Interviewer: The target is a limonene-1,2-epoxide hydrolase domain-containing protein from Nocardioides: MTNVEVVEDFFAALAIADVPTGSALLAPEIEWLNTGLPTVRGRRVFGILKALPKLAFDFDFVMHEIDEDGETVRTQRTDVLRWGPLSSSFHVAGDFVVRDGKIHRWDDRYKMGEVISGFFKRVDGS

The starting design is a 66-residue minibinder: MSKELKAEIKSEAEKLKESGEIKDENDIFVLIMDAVLDYAEGKISSEEFEKRLAEIEKMFREFKSR

Structure prediction before any mutation:
Amino acid sequence: MTNVEVVEDFFAALAIADVPTGSALLAPEIEWLNTGLPTVRGRRVFGILKALPKLAFDFDFVMHEIDEDGETVRTQRTDVLRWGPLSSSFHVAGDFVVRDGKIHRWDDRYKMGEVISGFFKRVDGS
Amino acid sequence: MSKELKAEIKSEAEKLKESGEIKDENDIFVLIMDAVLDYAEGKISSEEFEKRLAEIEKMFREFKSR
């Protein structure tokens, strides 16, 4: 399984809330980085992934580009986050470090303003 | 399991409520997540949820205008 295939399978699993399959592709010492948020590591990443379906979290994505450069897989995506009545779609540039068929680092970079604006789709002009 | 995610969101949201300061858009996102969790767990009504979202949106728009 190529490093690109590992990342593709990971996102495919998340998009259907297949937490066991997605979690199996993460190294035990996985680091999850989100722009401007504290880094989440190891067991906490697995705990978050297990919790998301239970909290009505829904994830979807469109993979625009995915390329491998050594151990690094670089992606350009549109992600969609849904929580109950709220949804937002936004661009993400994500880099992954993959070793021995496992993701060791998941570094998503995006404009939080784009995410927030998506949740507040208003046209009143105030 | 969900306790870890909720605890992190709640902890960050509580700090923001106590300080009253929005440093970046991530702070706004945390407040949205906090409201979503309260609503999803039945702790607030749909009316209170809408009110909190409106307050958060106002905070976001004021932040962006600076």

Where do they meet?

Designer: The binder's first helix lies against target Arg44, Ala51 and Leu55. Its second and third cover a largely hydrophobic surface including target Trp83, Leu86, Met112, Ile116 and Phe120. Every structure and outcome here is a computer prediction, with no laboratory measurement behind it.

Interviewer: Binder Glu25 rests against target Met112 and Gly113. Does E25F leave affinity intact?

Designer: No, predicted affinity drops. The variant has no reliable pose; perhaps this spot suits a flexible acid better than a rigid ring.

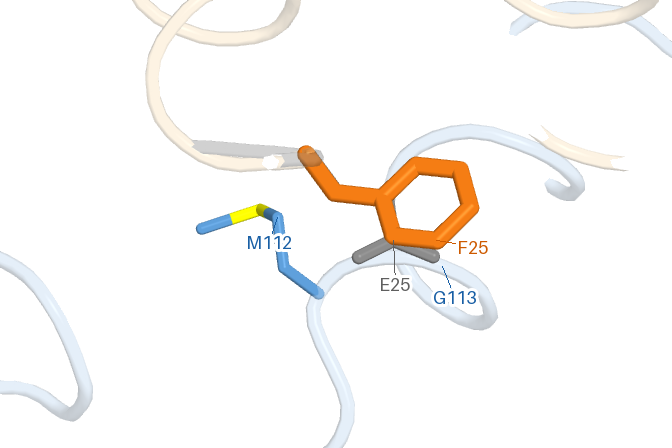
E25F overlaid on the parent pose near target Met112 and Gly113, with the old side chain gray, the new one orange and target residues blue. Each close-up shows one of several predicted models, with close polar atoms joined by dashes; the discussion ignores those that don't recur across predictions.

Interviewer: E25K+R61S changes that glutamate and binder Arg61, which sits near the like-charged target Arg122. Better or worse?

Designer: Much worse, by prediction, with no clear placement. Reversing the charge at 25 may outweigh any relief from repulsion, but the edits aren't separated.

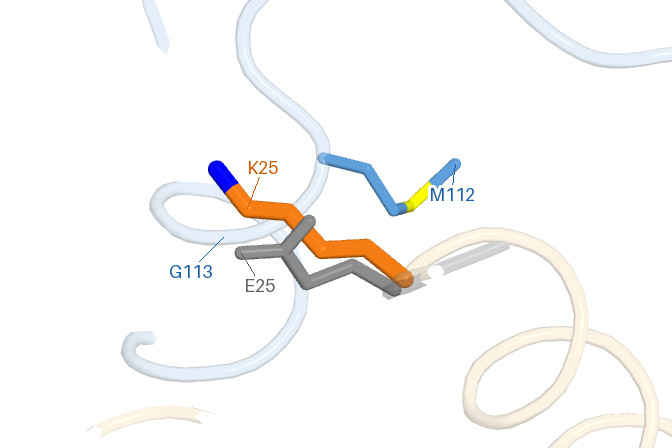
E25K overlaid on the parent pose beside target Met112 and Gly113.

Interviewer: Binder Met1 only grazes target Gly47 and Ala51. Is weaker binding predicted with M1Q?

Designer: No, better binding is predicted, and this becomes the parent sequence. Gln1 holds no lasting contact, so the interface doesn't explain the gain.

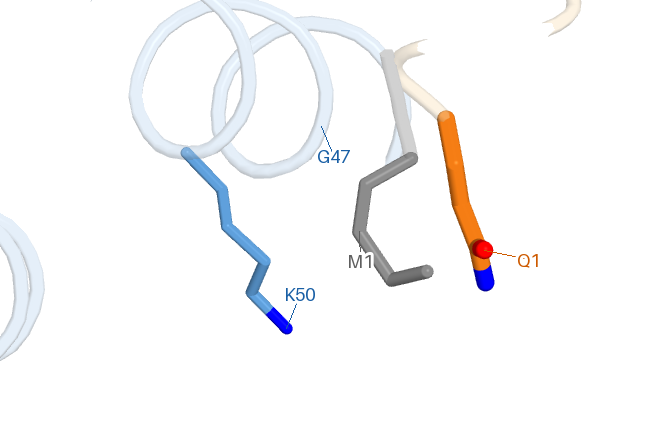
M1Q with target Gly47 and Lys50.

Interviewer: Binder Met33 leans on target Trp83. Characterise the outcome of M33I.

Designer: Impaired binding is predicted. Isoleucine still meets Trp83, so the contacts offer no clear reason.

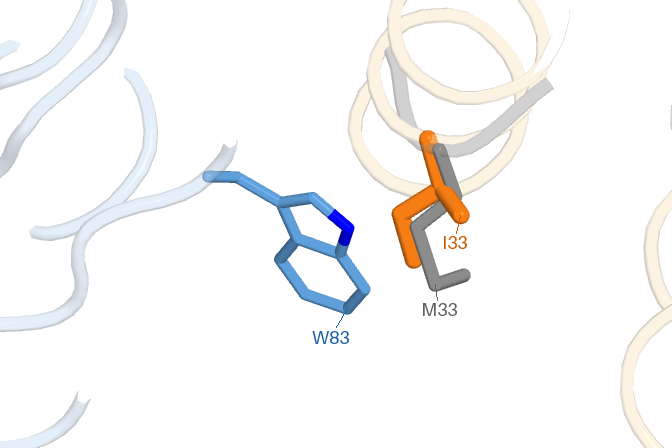
M33I beside target Trp83.

Interviewer: Binder Phe29 contacts target Trp83, Met112, Val115, Ile116 and Phe119, while binder Phe60 covers Ile116, Ser117 and Phe120. Does F29H+F60L make association less stable?

Designer: Yes, far less stable in the model, and the pose is uncertain. Both replacements shrink the hydrophobic surface, so either could be responsible.

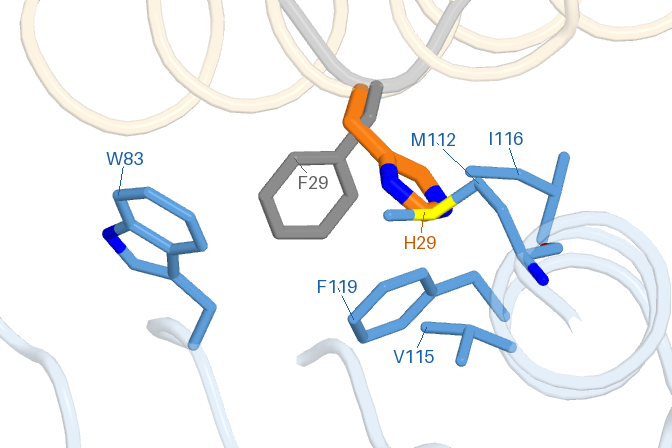
F29H overlaid on the parent pose among target Trp83, Met112, Val115, Ile116 and Phe119.

Interviewer: Binder Glu57 lies against target Phe120. Does E57F hurt binding?

Designer: Yes, predicted binding suffers badly, with no dependable pose. A second ring may crowd this edge, where glutamate can lay its carbons on the target and keep its charge in water.

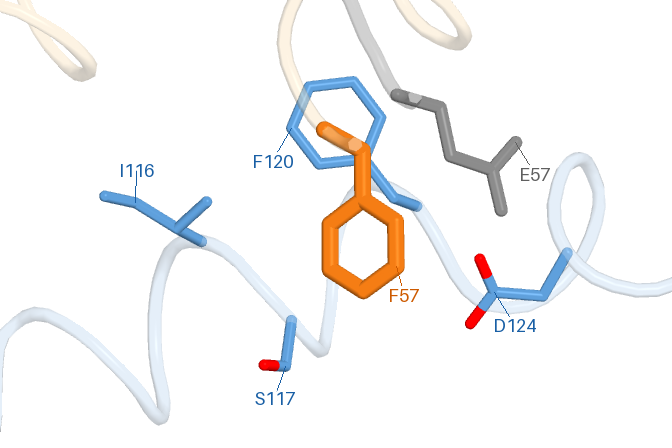
E57F overlaid near target Ile116, Ser117, Phe120 and Asp124.

Interviewer: F60I alone changes the binder ring covering target Ile116, Ser117 and Phe120. Does affinity hold?

Designer: No, computed affinity falls sharply, and placement is unclear. Like leucine, isoleucine probably cannot span the surface that phenylalanine covers.

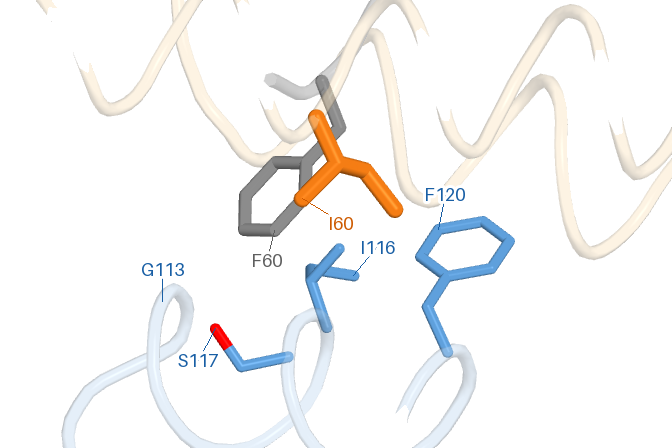
F60I overlaid on the parent pose near target Gly113, Ile116, Ser117 and Phe120.

Interviewer: On the parent sequence carrying Gln1, would E25F, beside target Met112 and Gly113, bind better or worse?

Designer: Far worse, the model suggests. Again no convincing pose emerges, consistent with a ring fitting poorly here.

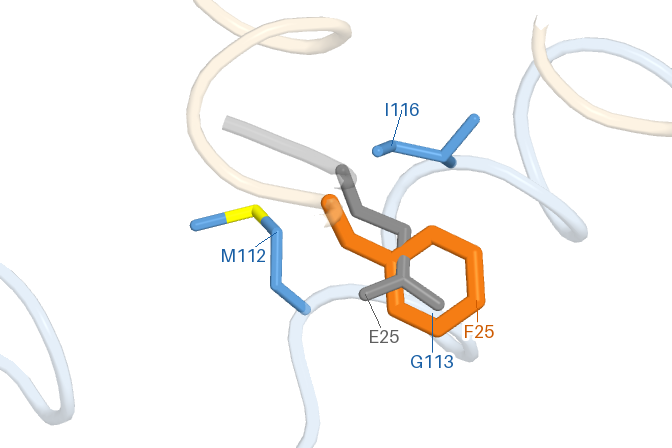
E25F with target Met112, Gly113 and Ile116.

Interviewer: Binder Leu5 nestles against target Ile48 and Leu55. Is L5A expected to bind less well?

Designer: Yes, much weaker binding is predicted, without a settled pose. A lone methyl group likely leaves the first helix too little to anchor it.

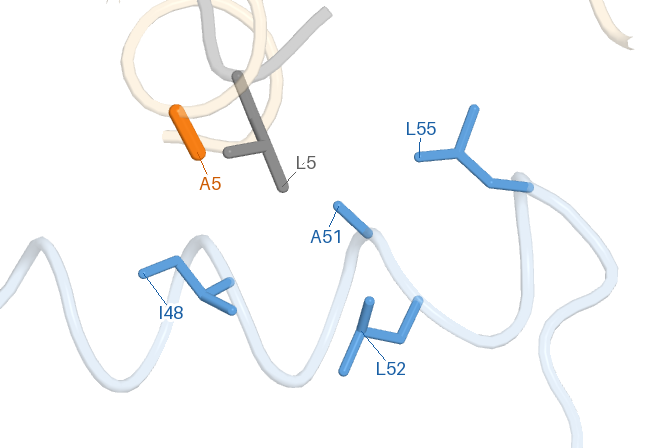
L5A facing target Ile48, Ala51, Leu52 and Leu55.

Interviewer: Binder Asn26 brushes target Gly36, Leu37 and Met112. How would you describe N26D?

Designer: Severely impaired binding is predicted, with placement in doubt. The shape hardly changes, so the added charge or the loss of a hydrogen-bond donor may be the trouble.

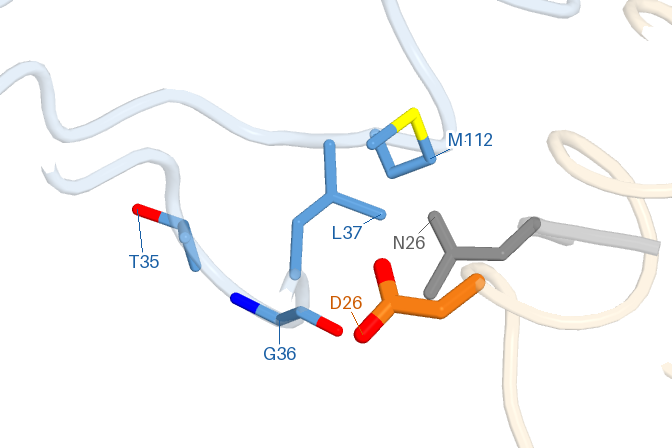
N26D near target Thr35, Gly36, Leu37 and Met112.

Interviewer: F29Y alters the binder ring amid target Trp83, Met112, Val115, Ile116 and Phe119. Is association destabilised?

Designer: No, modelled association becomes far more stable, and the edit joins the parent sequence. Tyr29 hydrogen-bonds to Trp83 and retains those neighbours except Val115, while binder Leu5 gains target Leu52. The hydroxyl plausibly fixes the ring's position while preserving its broad packing surface.

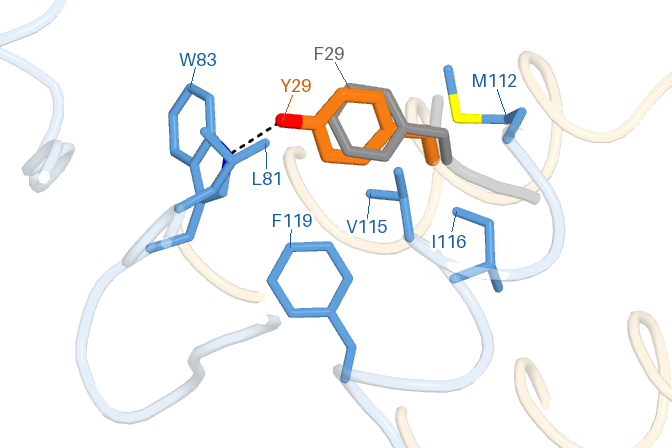
F29Y among target Leu81, Trp83, Met112, Val115, Ile116 and Phe119.

Interviewer: Binder Ile9 just reaches target Leu55. Is I9V harmful?

Designer: Yes, very harmful to predicted binding. Val9 makes no consistent contact, binder Ser2 loses target Lys54, and binder Leu5 loses target Ala51 and Leu52. That suggests Ile9 helps seat the whole first helix.

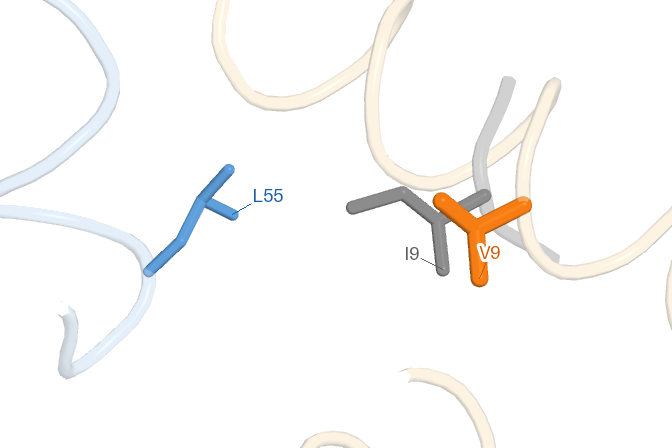
I9V near target Leu55.

Interviewer: Binder Ile28 sits on target Ile116. Does I28V preserve affinity?

Designer: Yes, affinity is expected to stay about the same. Valine still reaches Ile116, so the extra carbon seems dispensable. The parent sequence keeps isoleucine.

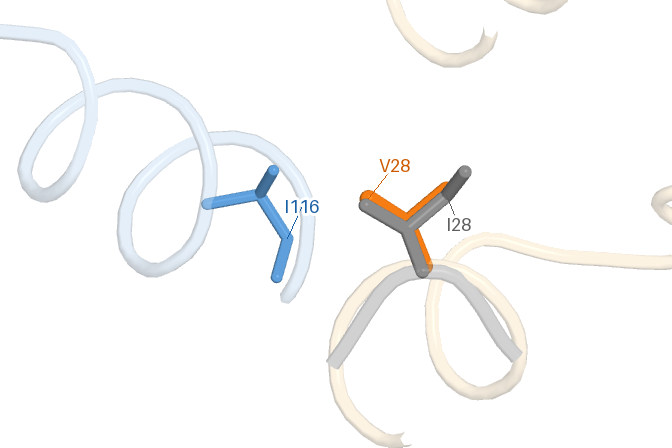
I28V beside target Ile116.

Interviewer: Binder Glu25 now also hydrogen-bonds to the backbone of target Gly113, and binder Val30 has no regular target partner. Better or worse after E25D+V30F?

Designer: Far worse, apparently, in the prediction. Asp25 keeps the hydrogen bond and Met112 but loses its packing against Gly113; Phe30 finds no stable partner. Either the shorter acid or the added bulk could be at fault.

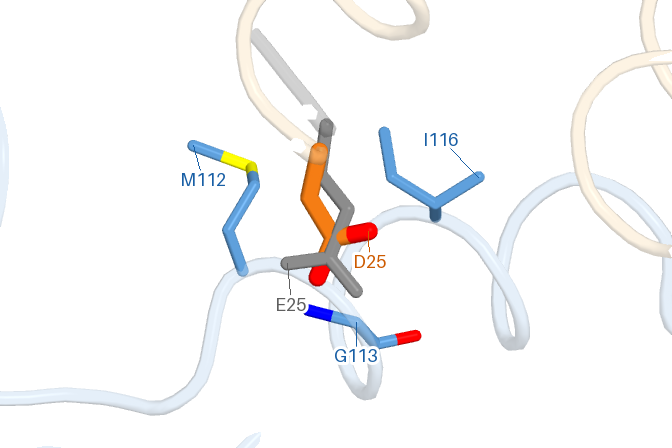
E25D with target Met112, Gly113 and Ile116.

Interviewer: Binder Met33 touches target Trp83, while binder Lys64 has no persistent contact. Would you expect M33I+K64Q to bind less well?

Designer: No, better binding is expected, and both edits enter the parent sequence. Ile33 stays on Trp83, Gln64 skims target Ser117, and binder Leu5 loses target Leu52. M33I alone did worse before Tyr29 arrived, so the gain could reflect Gln64, the changed surroundings, or both.

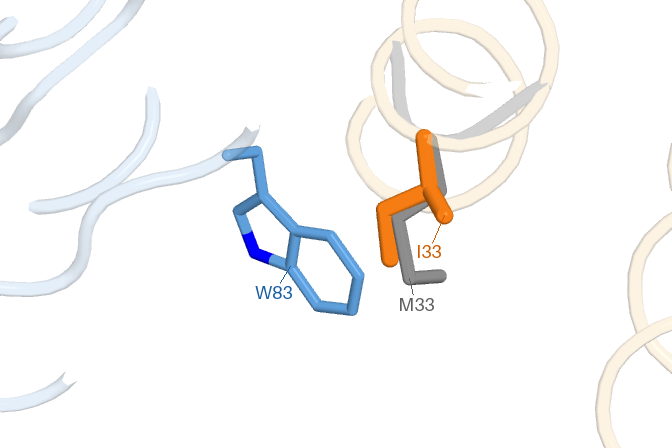
M33I against target Trp83.

Interviewer: Binder Glu8 forms a salt bridge with target Arg44, and binder Ile56 contacts target Phe120. What comes of E8G+I56S?

Designer: Greatly impaired binding is predicted, with no trustworthy pose. Glycine removes the charge and can loosen a helix, while serine gives up hydrophobic bulk. Their shares are unknown.

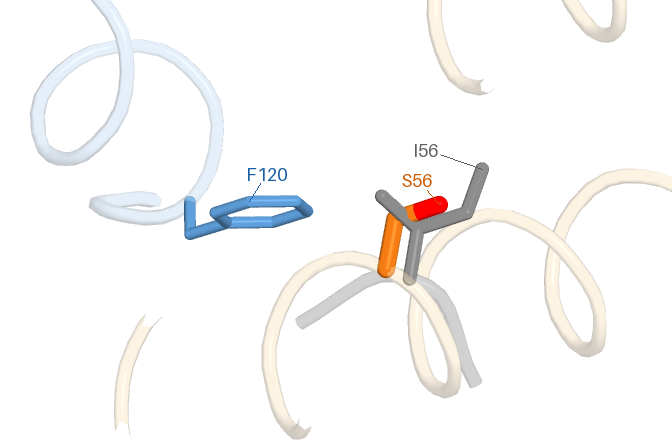
I56S overlaid on the parent pose beside target Phe120.

Interviewer: E8I+I32F replaces the same salt-bridging glutamate and binder Ile32, which meets target Ile116, Phe119 and Phe120. Does the complex become less stable?

Designer: Yes, much less, as modelled, and the pose is unresolved. Isoleucine cannot pair with Arg44, and phenylalanine may overfill its space; neither is tested alone.

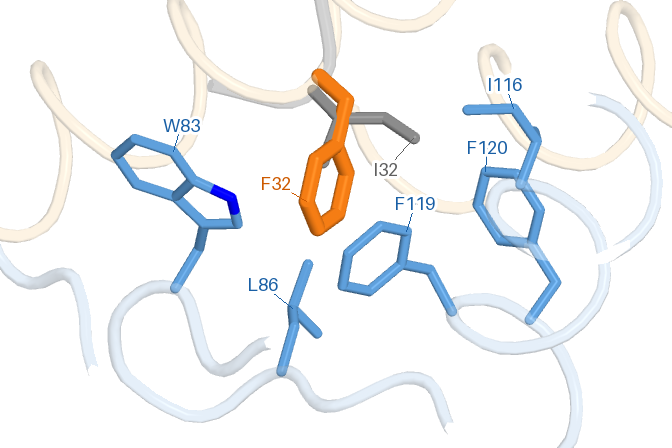
I32F overlaid on the parent pose among target Trp83, Leu86, Ile116, Phe119 and Phe120.

Interviewer: Binder Gln1 now rests on target Gly47, and binder Leu5 on target Ala51 and Leu55. Does Q1N+L5I hurt?

Designer: No, predicted binding is essentially unchanged, and the parent sequence stays. Asn1 grazes Ala51, while Ile5 meets target Ile48 and Ala51. Unlike alanine, isoleucine presumably supplies enough bulk.

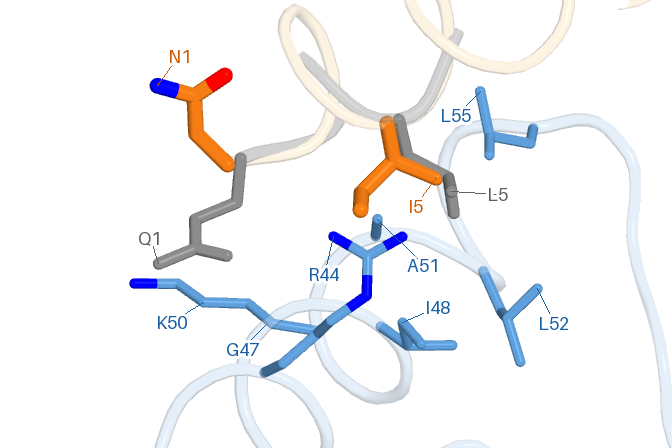
Q1N+L5I along target Gly47, Ile48, Ala51 and Leu55.

Interviewer: Binder Ile33 contacts target Trp83, and binder Ile56 target Phe120. Does affinity survive I33L+I56V?

Designer: No, computed affinity drops steeply, leaving no credible pose. Leucine moves a branch and valine drops a carbon; either might spoil a close fit.

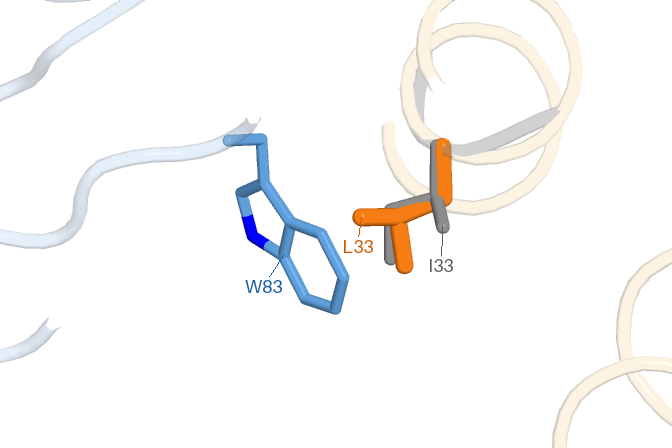
I33L overlaid on the parent pose beside target Trp83.

Interviewer: Which design comes out best overall?

Designer: The one carrying M1Q+F29Y+M33I+K64Q, predicted to bind far better than the start, with a confidently modelled interface: QSKELKAEIKSEAEKLKESGEIKDENDIYVLIIDAVLDYAEGKISSEEFEKRLAEIEKMFREFQSR

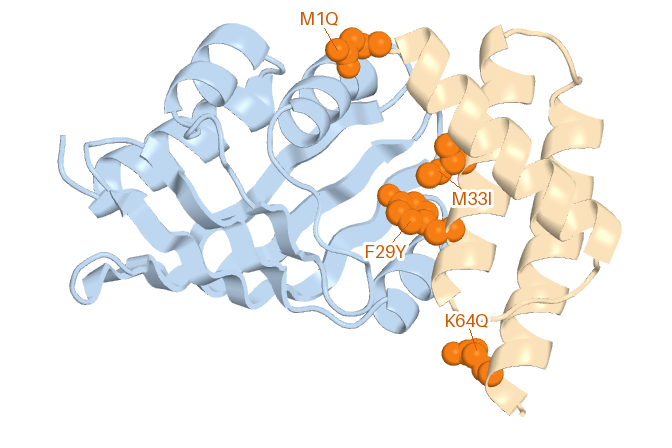
The final complex, with the target pale blue, the binder pale orange and side chains differing from the start as orange spheres.

Interviewer: What does this target want from a binder?

Designer: The predictions favor aromatic rings at two binder positions: tyrosine at 29, hydrogen-bonding to target Trp83 and packing against Met112, Ile116 and Phe119, and phenylalanine at 60, across target Ile116, Ser117 and Phe120. Around them they favor aliphatic side chains: isoleucine or valine at 28, and isoleucines at 32, 33 and 56, though support for those three comes from paired edits. The first helix appears to need leucine or isoleucine at 5, supported by isoleucine at 9.

At the binder's edges, they favor keeping Glu25, Asn26 and Glu57, and probably Glu8 opposite target Arg44. Glutamines at 1 and 64 belong to the best design, without a clear explanation. Avoid phenylalanine at 25 or 57, aspartate at 26, and smaller side chains at 5, 9 or 60.